Side-chain replacements in an antibody against ribonuclease P protein

The target is the ribonuclease P protein component of a Verrucomicrobiota bacterium: MPAEERERYRFPKACRLSRSIEFQLVRQAGKAWTGRHLVLAVLVRADTDRPHLGIVTTRKVGTAVIRNRIRRRIREIFRLHQFELISGIWLVTIARMSAATARFKDLERDWLRLAERASILARS

The starting binder is an antibody Fv: VH: EVQLVESGGGLVKPGGSLRLSCAASGFTFSDYAMHWVRQTPEKRLEWVATITGNGGSTYFPDSVKGRFTISRDNAKNSLYLQMNSLRAEDTAVYYCARDTIGFANLITLEMDVWGQGTTVTVSS VL: DIVMTQTPLSLSVTPGQPASISCKSSQRLVDINGNNPLNWYLQKPGQSPQLLIYYASNRYSGVPDRFSGSGSGTDFTLKISRVEAEDVGVYYCMQYYQLPPTFGGGTKVEIK

Structure prediction before any mutation:
Amino acid sequence: MPAEERERYRFPKACRLSRSIEFQLVRQAGKAWTGRHLVLAVLVRADTDRPHLGIVTTRKVGTAVIRNRIRRRIREIFRLHQFELISGIWLVTIARMSAATARFKDLERDWLRLAERASILARS
Amino acid sequence: EVQLVESGGGLVKPGGSLRLSCAASGFTFSDYAMHWVRQTPEKRLEWVATITGNGGSTYFPDSVKGRFTISRDNAKNSLYLQMNSLRAEDTAVYYCARDTIGFANLITLEMDVWGQGTTVTVSS
Amino acid sequence: DIVMTQTPLSLSVTPGQPASISCKSSQRLVDINGNNPLNWYLQKPGQSPQLLIYYASNRYSGVPDRFSGSGSGTDFTLKISRVEAEDVGVYYCMQYYQLPPTFGGGTKVEIK
């Protein structure tokens, strides 16, 4: 994937999971991998050309301000790496309690390791 | 409020059978893997069984494999442990416990909610 | 099975003083991501166990910051920086690197 496409990527709303049924489908039929800060869950979808991202932050993770900050950081990680992912997936990223105090680079490393374990990184 | 309540303990002779129940409330039961953990009279903790949220996979240690069966009824928010061919060493307080992360196929073995326990005594 | 060995078996601690509990595993607890799948639980008198620490060092929700976990490989430690009356009970480590998950024998903490 050309490096210059990664520098100014946009994340359109059409690629965001937002409906409760979408999250329920991933929870019930998807596969999940756990890390120190994040959980990554993947559902294969033949009906989409691009990865779709859902984000879960429960009240256990922190205040609304903390949860919004975590969501913004997870969206940034996805935006930076979205063209490294295979197509035809719905991807849910769940914040664990430690995500509230993790450095951005630690969240990004955790996310990338989980994506590798999930076999959703495209081969170069 | 998340709660787990065990029942069905009692006195039983060696070779007998007993069925334990665990009633769950305050969370989406079908999302979570569930566990049975027992505490011996010597206060040692021993893992006994695990079942995935969707009921698709079950796991046991060798000490109870073939004698114990774990099941769940997601419509009734209930977890069960069927114990057959009971031995004196099965005497313990039996706890049900919830996995920390709710995905129907995920097991973390990080148990954040425990019931009060039910006592099983196996004696001649 | 992985054997988990806790020391000491019991501690008697003056209120406000630190406490330290050791947990050693019979084999390395390092997953492919470099994490250490080890829990710490507290069982207060008359209660069921409660989760304190996951992944050796991560405090679970609502756990006071006077509790800290550390260690890697085979050697793990739970520290309480200032013991309070509510910290009385039996502390258990548990490995969840592989099945079956196995618990340490417990360390009883008392106030003296």

The target site has a largely nonpolar strand surface (Ala32, Thr34, Val39, Ala41, Ile94), with basic residues in nearby helices (Arg27, Lys60, Arg113, Arg117) and loops (Arg36, Arg96). Binder residues are marked HC for heavy chain or LC for light chain, and each chain is numbered sequentially. All structures and effects on binding are a prediction model's estimates, not measurements. The starting binder is the first lead.

1. Does LC Asn33Asp with LC Tyr60Met improve predicted binding? Yes, it does. LC Asn33 rests against target Arg113; the aspartate keeps that contact, adds a hydrogen bond from its backbone, and forms a salt bridge with target Arg117. LC Met60 loses the tyrosine's hydrogen bond to target Lys60 and only grazes Met97. Elsewhere, HC Ser30 gains a hydrogen bond to target Gln28. An acid plausibly suits the basic helix, though neither replacement is tested alone. Both carry forward.

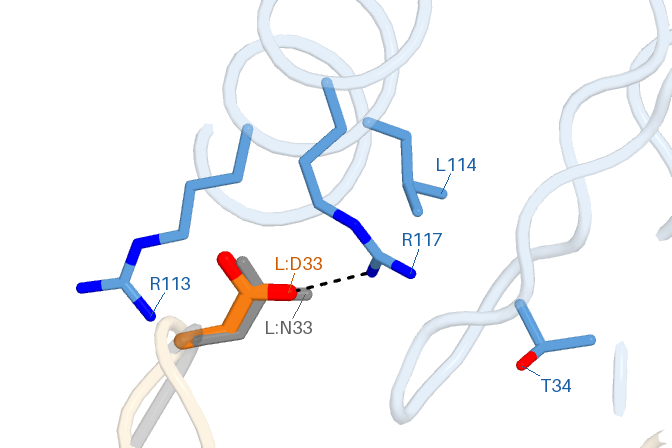
LC Asn33Asp is shown near target Arg113 and Arg117, with the old side chain gray, the new one orange and target residues blue. In every panel, a dashed line is a polar contact in that particular model; only those that persist from model to model count as bonds in the text.

2. Is the HC Leu106Gly design predicted to bind better than the current lead? No, it is a far poorer binder in the model. HC Leu106 lies against target Ala32 and Thr34, and with glycine the complex cannot be placed reliably. Removing the side chain probably uncovers this surface and loosens CDR-H3. The leucine stays.

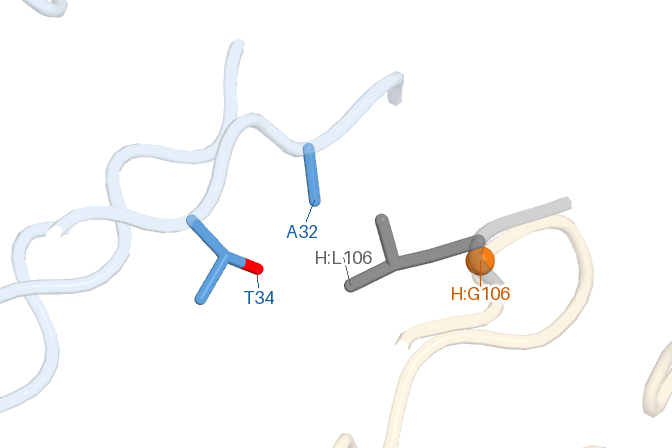
HC Leu106Gly is shown beside target Ala32 and Thr34.

3. Is HC Phe103Ile harmful or helpful to the modelled complex? Helpful. Phenylalanine touches target Val26, Arg27, Ala32, Ala41 and Ile94, while isoleucine keeps only Arg27, Ala32 and Ile94. LC Ser61 gains a hydrogen bond to the backbone of target Lys60, and the LC Tyr55 backbone loses one to target Arg36. The smaller hydrophobic group may seat more comfortably despite its shorter reach. This design becomes the current lead.

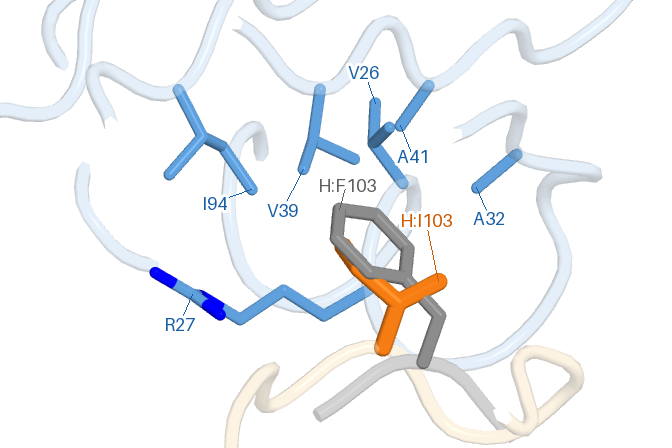
HC Phe103Ile is shown among target Val26, Arg27, Ala32, Ala41 and Ile94.

4. How does HC Ala104Val with LC Tyr55Arg affect predicted binding? It greatly impairs it. In the current lead, HC Ala104 touches target Gln28 and hydrogen-bonds to Arg27, backbone to backbone, while LC Tyr55 lies against target Gly35 and Arg36. The new design has no dependable bound structure. Valine could crowd the backbone pairing, or arginine could repel target Arg36, but the effects cannot be separated. Neither is kept.

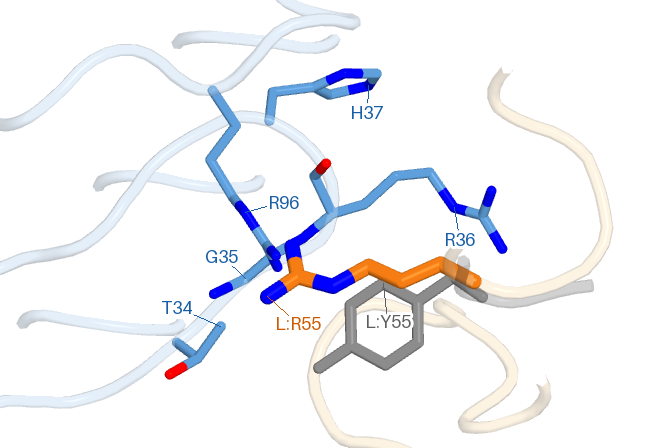
LC Tyr55Arg is overlaid on the earlier pose near target Gly35, Arg36 and Arg96.

5. Does HC Ile101Arg with LC Tyr54Leu bring a gain in expected affinity? No, it brings a large loss. HC Ile101 contacts target Val39, and the framework residue LC Tyr54 leans on target Arg96. After the replacements, the model finds no convincing arrangement. A charge on a nonpolar patch may be responsible, as may the loss of an aromatic face beside arginine. The current lead stands.

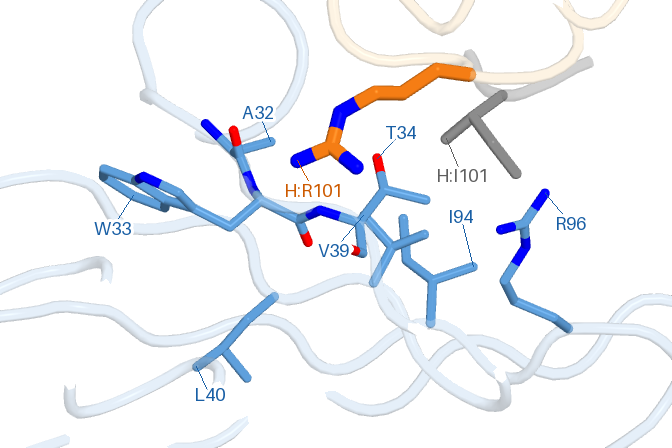
HC Ile101Arg is overlaid on the earlier pose near target Val39, Ile94 and Arg96.

6. Is the design with LC Asp33Asn and LC Asn36Asp an improvement in predicted binding? No, it is a severe regression. The first replacement removes the charge that pairs with target Arg117; the second puts an acid where asparagine only brushes target Arg36. The resulting placement is too uncertain to assign contacts. Negative charge apparently cannot simply be moved along CDR-L1, though either change could be at fault. Both are dropped.

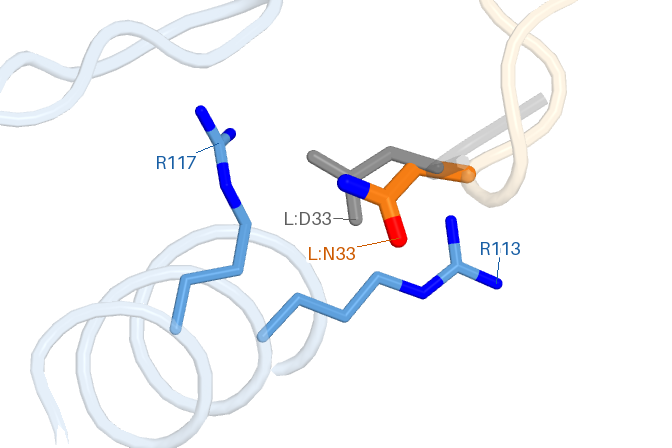
LC Asp33Asn is overlaid on the earlier pose beside target Arg113 and Arg117.

7. Do HC Ile103Phe and LC Asn35Asp make a better predicted binder than the current lead? No, a poorer one. Phenylalanine regains target Val26 and Ala41. LC Asp35 trades a hydrogen bond to target Arg36 for salt bridges with Arg36 and Arg113, but sits near the like charge of target Asp110. The HC Ser30 backbone also loses its bond to target Gln28. Design 3 suggests that phenylalanine contributes to the decline, leaving the acid's own effect unclear. Neither is adopted.

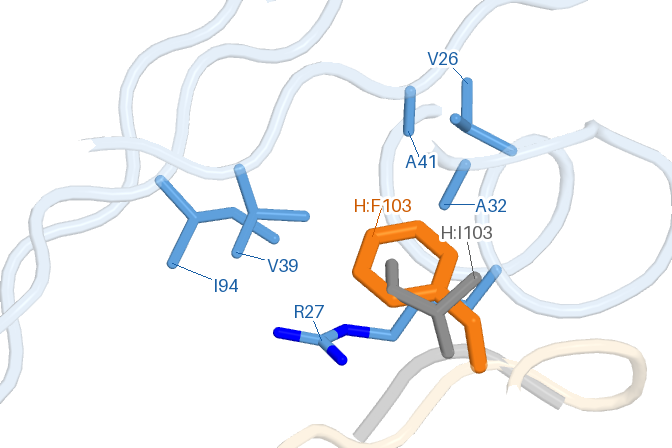
HC Ile103Phe is shown among target Val26, Arg27, Ala32, Ala41 and Ile94.

8. Does LC Asp33Ile with LC Tyr55Trp help or harm the modelled complex? It harms it badly. Isoleucine cannot form the salt bridge to target Arg117, and tryptophan needs more room than tyrosine beside target Gly35 and Arg36. Either could matter, but no trustworthy structure emerges to decide between them. The current lead is unchanged.

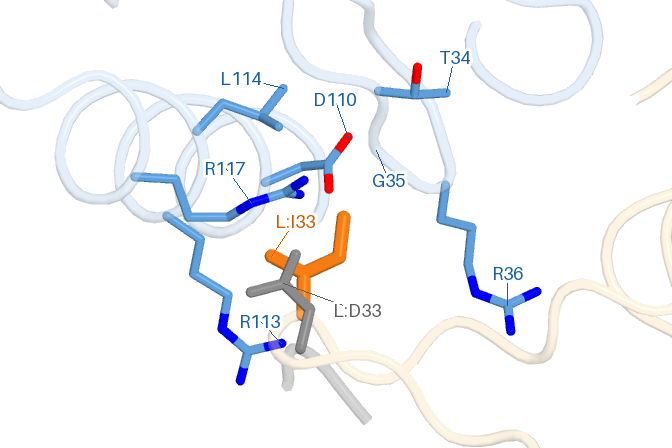
LC Asp33Ile is overlaid on the earlier pose near target Arg113, Leu114 and Arg117.

9. What is the computed binding outcome of LC Asn58Arg? Strongly impaired binding. In CDR-L2, LC Asn58 hydrogen-bonds to both the backbone and side chain of target Arg36. With arginine, the binding geometry becomes uncertain. A long cation probably cannot reproduce the compact amide's bonds and may repel that target arginine. The asparagine stays.

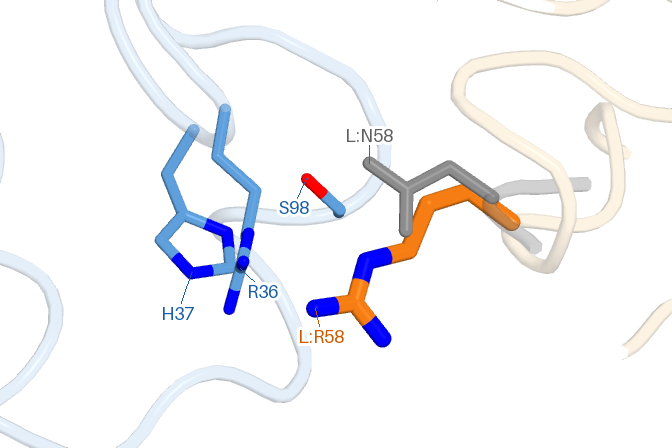
LC Asn58Arg is shown with target Arg36, His37 and Ser98.

10. Does HC Ile101Leu raise predicted affinity? No, it lowers it sharply. Both isomers touch target Val39, although neighbouring HC Ile103 loses contact with target Arg27. So small a difference hardly explains so large a drop. Isoleucine's branching may help shape CDR-H3, which would also fit design 5. The isoleucine is retained.

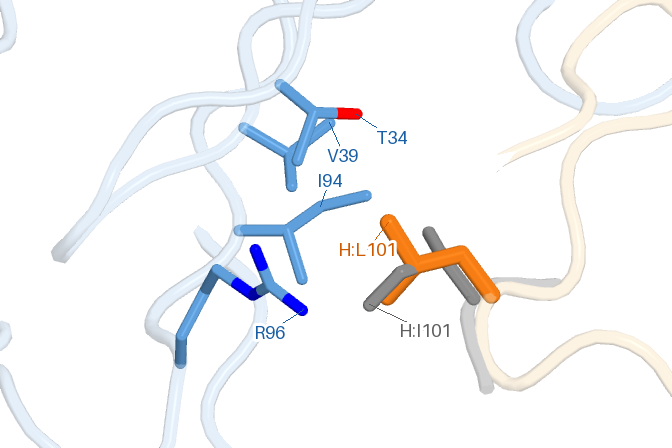
HC Ile101Leu is shown with target Thr34, Val39, Ile94 and Arg96.

11. Does LC Tyr97Leu represent an improvement in modelled binding? Yes, an improvement. Neither side chain at this CDR-L3 position consistently reaches the target. Elsewhere, LC Tyr54 gains a hydrogen bond to the backbone of target Met97, and the LC Tyr55 backbone regains its bond to target Arg36. The benefit is presumably indirect, perhaps through the way the loops settle. This design becomes the current lead.

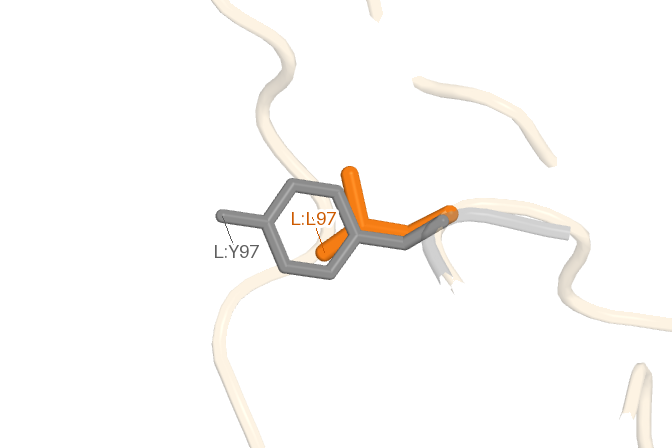
LC Tyr97Leu is shown with no target residue close enough to draw.

12. Is the LC Tyr55Phe design expected to bind better than the current lead? No, they are about on par. Either ring lies against target Gly35 and Arg36. This position's backbone bond to target Arg36 disappears, as does the bond from LC Tyr54 to target Met97, at little apparent cost. The ring seems to suffice without its hydroxyl. The current lead keeps tyrosine.

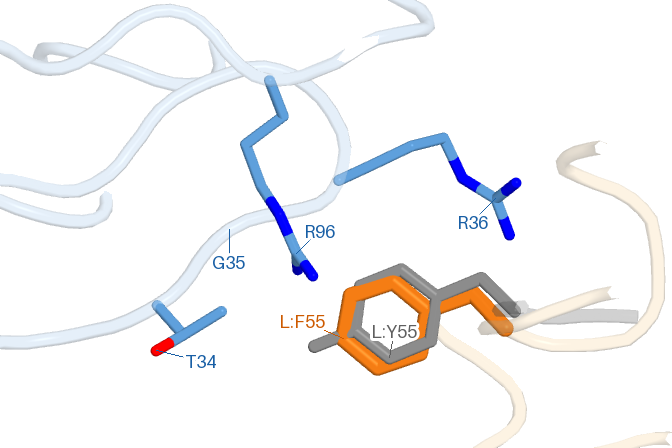
LC Tyr55Phe is shown with target Gly35, Arg36 and Arg96.

13. Is HC Gly102Asp harmful or helpful to the predicted complex? Harmful. Glycine's backbone hydrogen bond to target Arg27 gives way to a salt bridge with the same residue. Glycine may permit a loop shape that aspartate strains, and a charge pair need not repay the cost of shedding water. The glycine stays.

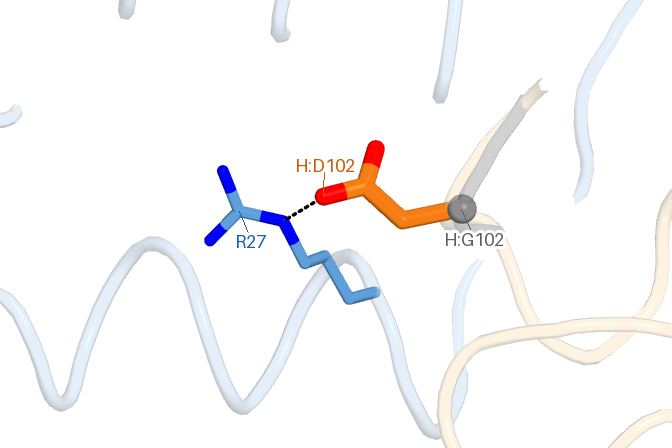
HC Gly102Asp is shown beside target Arg27.

14. What do HC Thr100Ser and LC Ile32Lys do to computed binding? They improve it. HC Ser100, like the threonine, only skims target Arg96. LC Ile32 rests on target Arg117, whereas lysine makes no lasting contact, and LC Tyr54 loses its bond to the backbone of target Met97. These contacts do not explain the gain, and neither replacement can be credited alone. Both are kept.

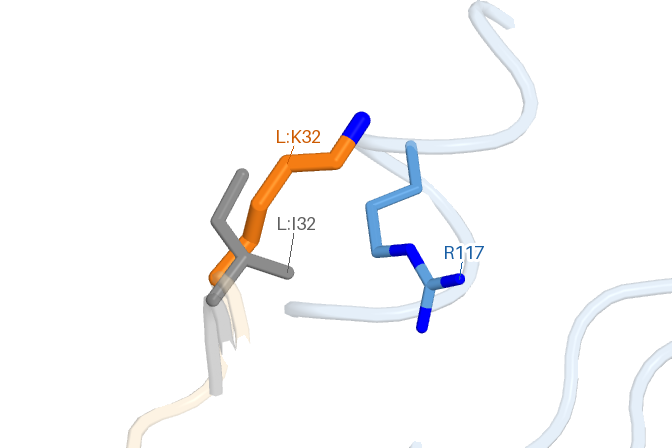
LC Ile32Lys is shown near target Arg117.

Design 14 is the best overall and is predicted to bind far better than the start. It carries HC Thr100Ser and Phe103Ile, with LC Ile32Lys, Asn33Asp, Tyr60Met and Tyr97Leu.

Its sequence is: VH: EVQLVESGGGLVKPGGSLRLSCAASGFTFSDYAMHWVRQTPEKRLEWVATITGNGGSTYFPDSVKGRFTISRDNAKNSLYLQMNSLRAEDTAVYYCARDSIGIANLITLEMDVWGQGTTVTVSS VL: DIVMTQTPLSLSVTPGQPASISCKSSQRLVDKDGNNPLNWYLQKPGQSPQLLIYYASNRMSGVPDRFSGSGSGTDFTLKISRVEAEDVGVYYCMQYLQLPPTFGGGTKVEIK

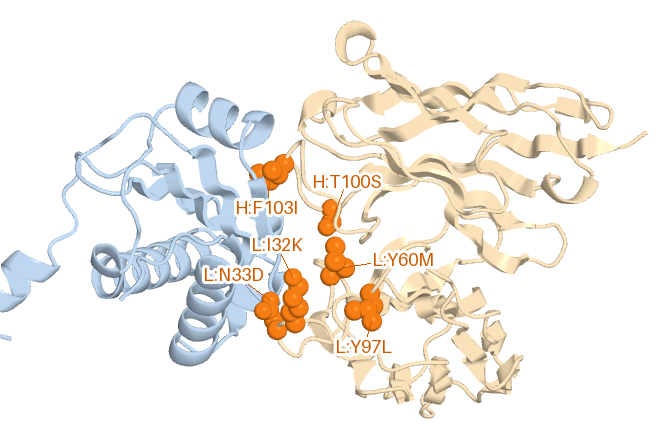
The final complex is shown with the target pale blue, the binder pale orange and the side chains that differ from the start as orange spheres.

On the target's nonpolar strands, the predictions favor precisely shaped aliphatic side chains: HC Ile101 against Val39, HC Ile103 against Ala32 and Ile94, and HC Leu106 against Ala32. Between them, the small HC Gly102 and Ala104 hold target Arg27 through their backbones.

Around the basic residues, they favor an aromatic ring at LC 55 and a compact amide at LC 58, both facing target Arg36. An acid at LC 33 for target Arg117 and tyrosine at LC 54 for target Arg96 also appear useful, though that evidence comes from paired replacements. HC Glu110 pairs with target Arg96 but is never varied. Away from direct contact, leucine is preferred to tyrosine at LC 97.

The predictions argue against removing the HC 106 side chain, changing the branching at HC 101, restoring phenylalanine at HC 103 or placing arginine at LC 58. They also caution against adding acids merely because the target is basic: at HC 102, a new salt bridge comes with weaker predicted binding.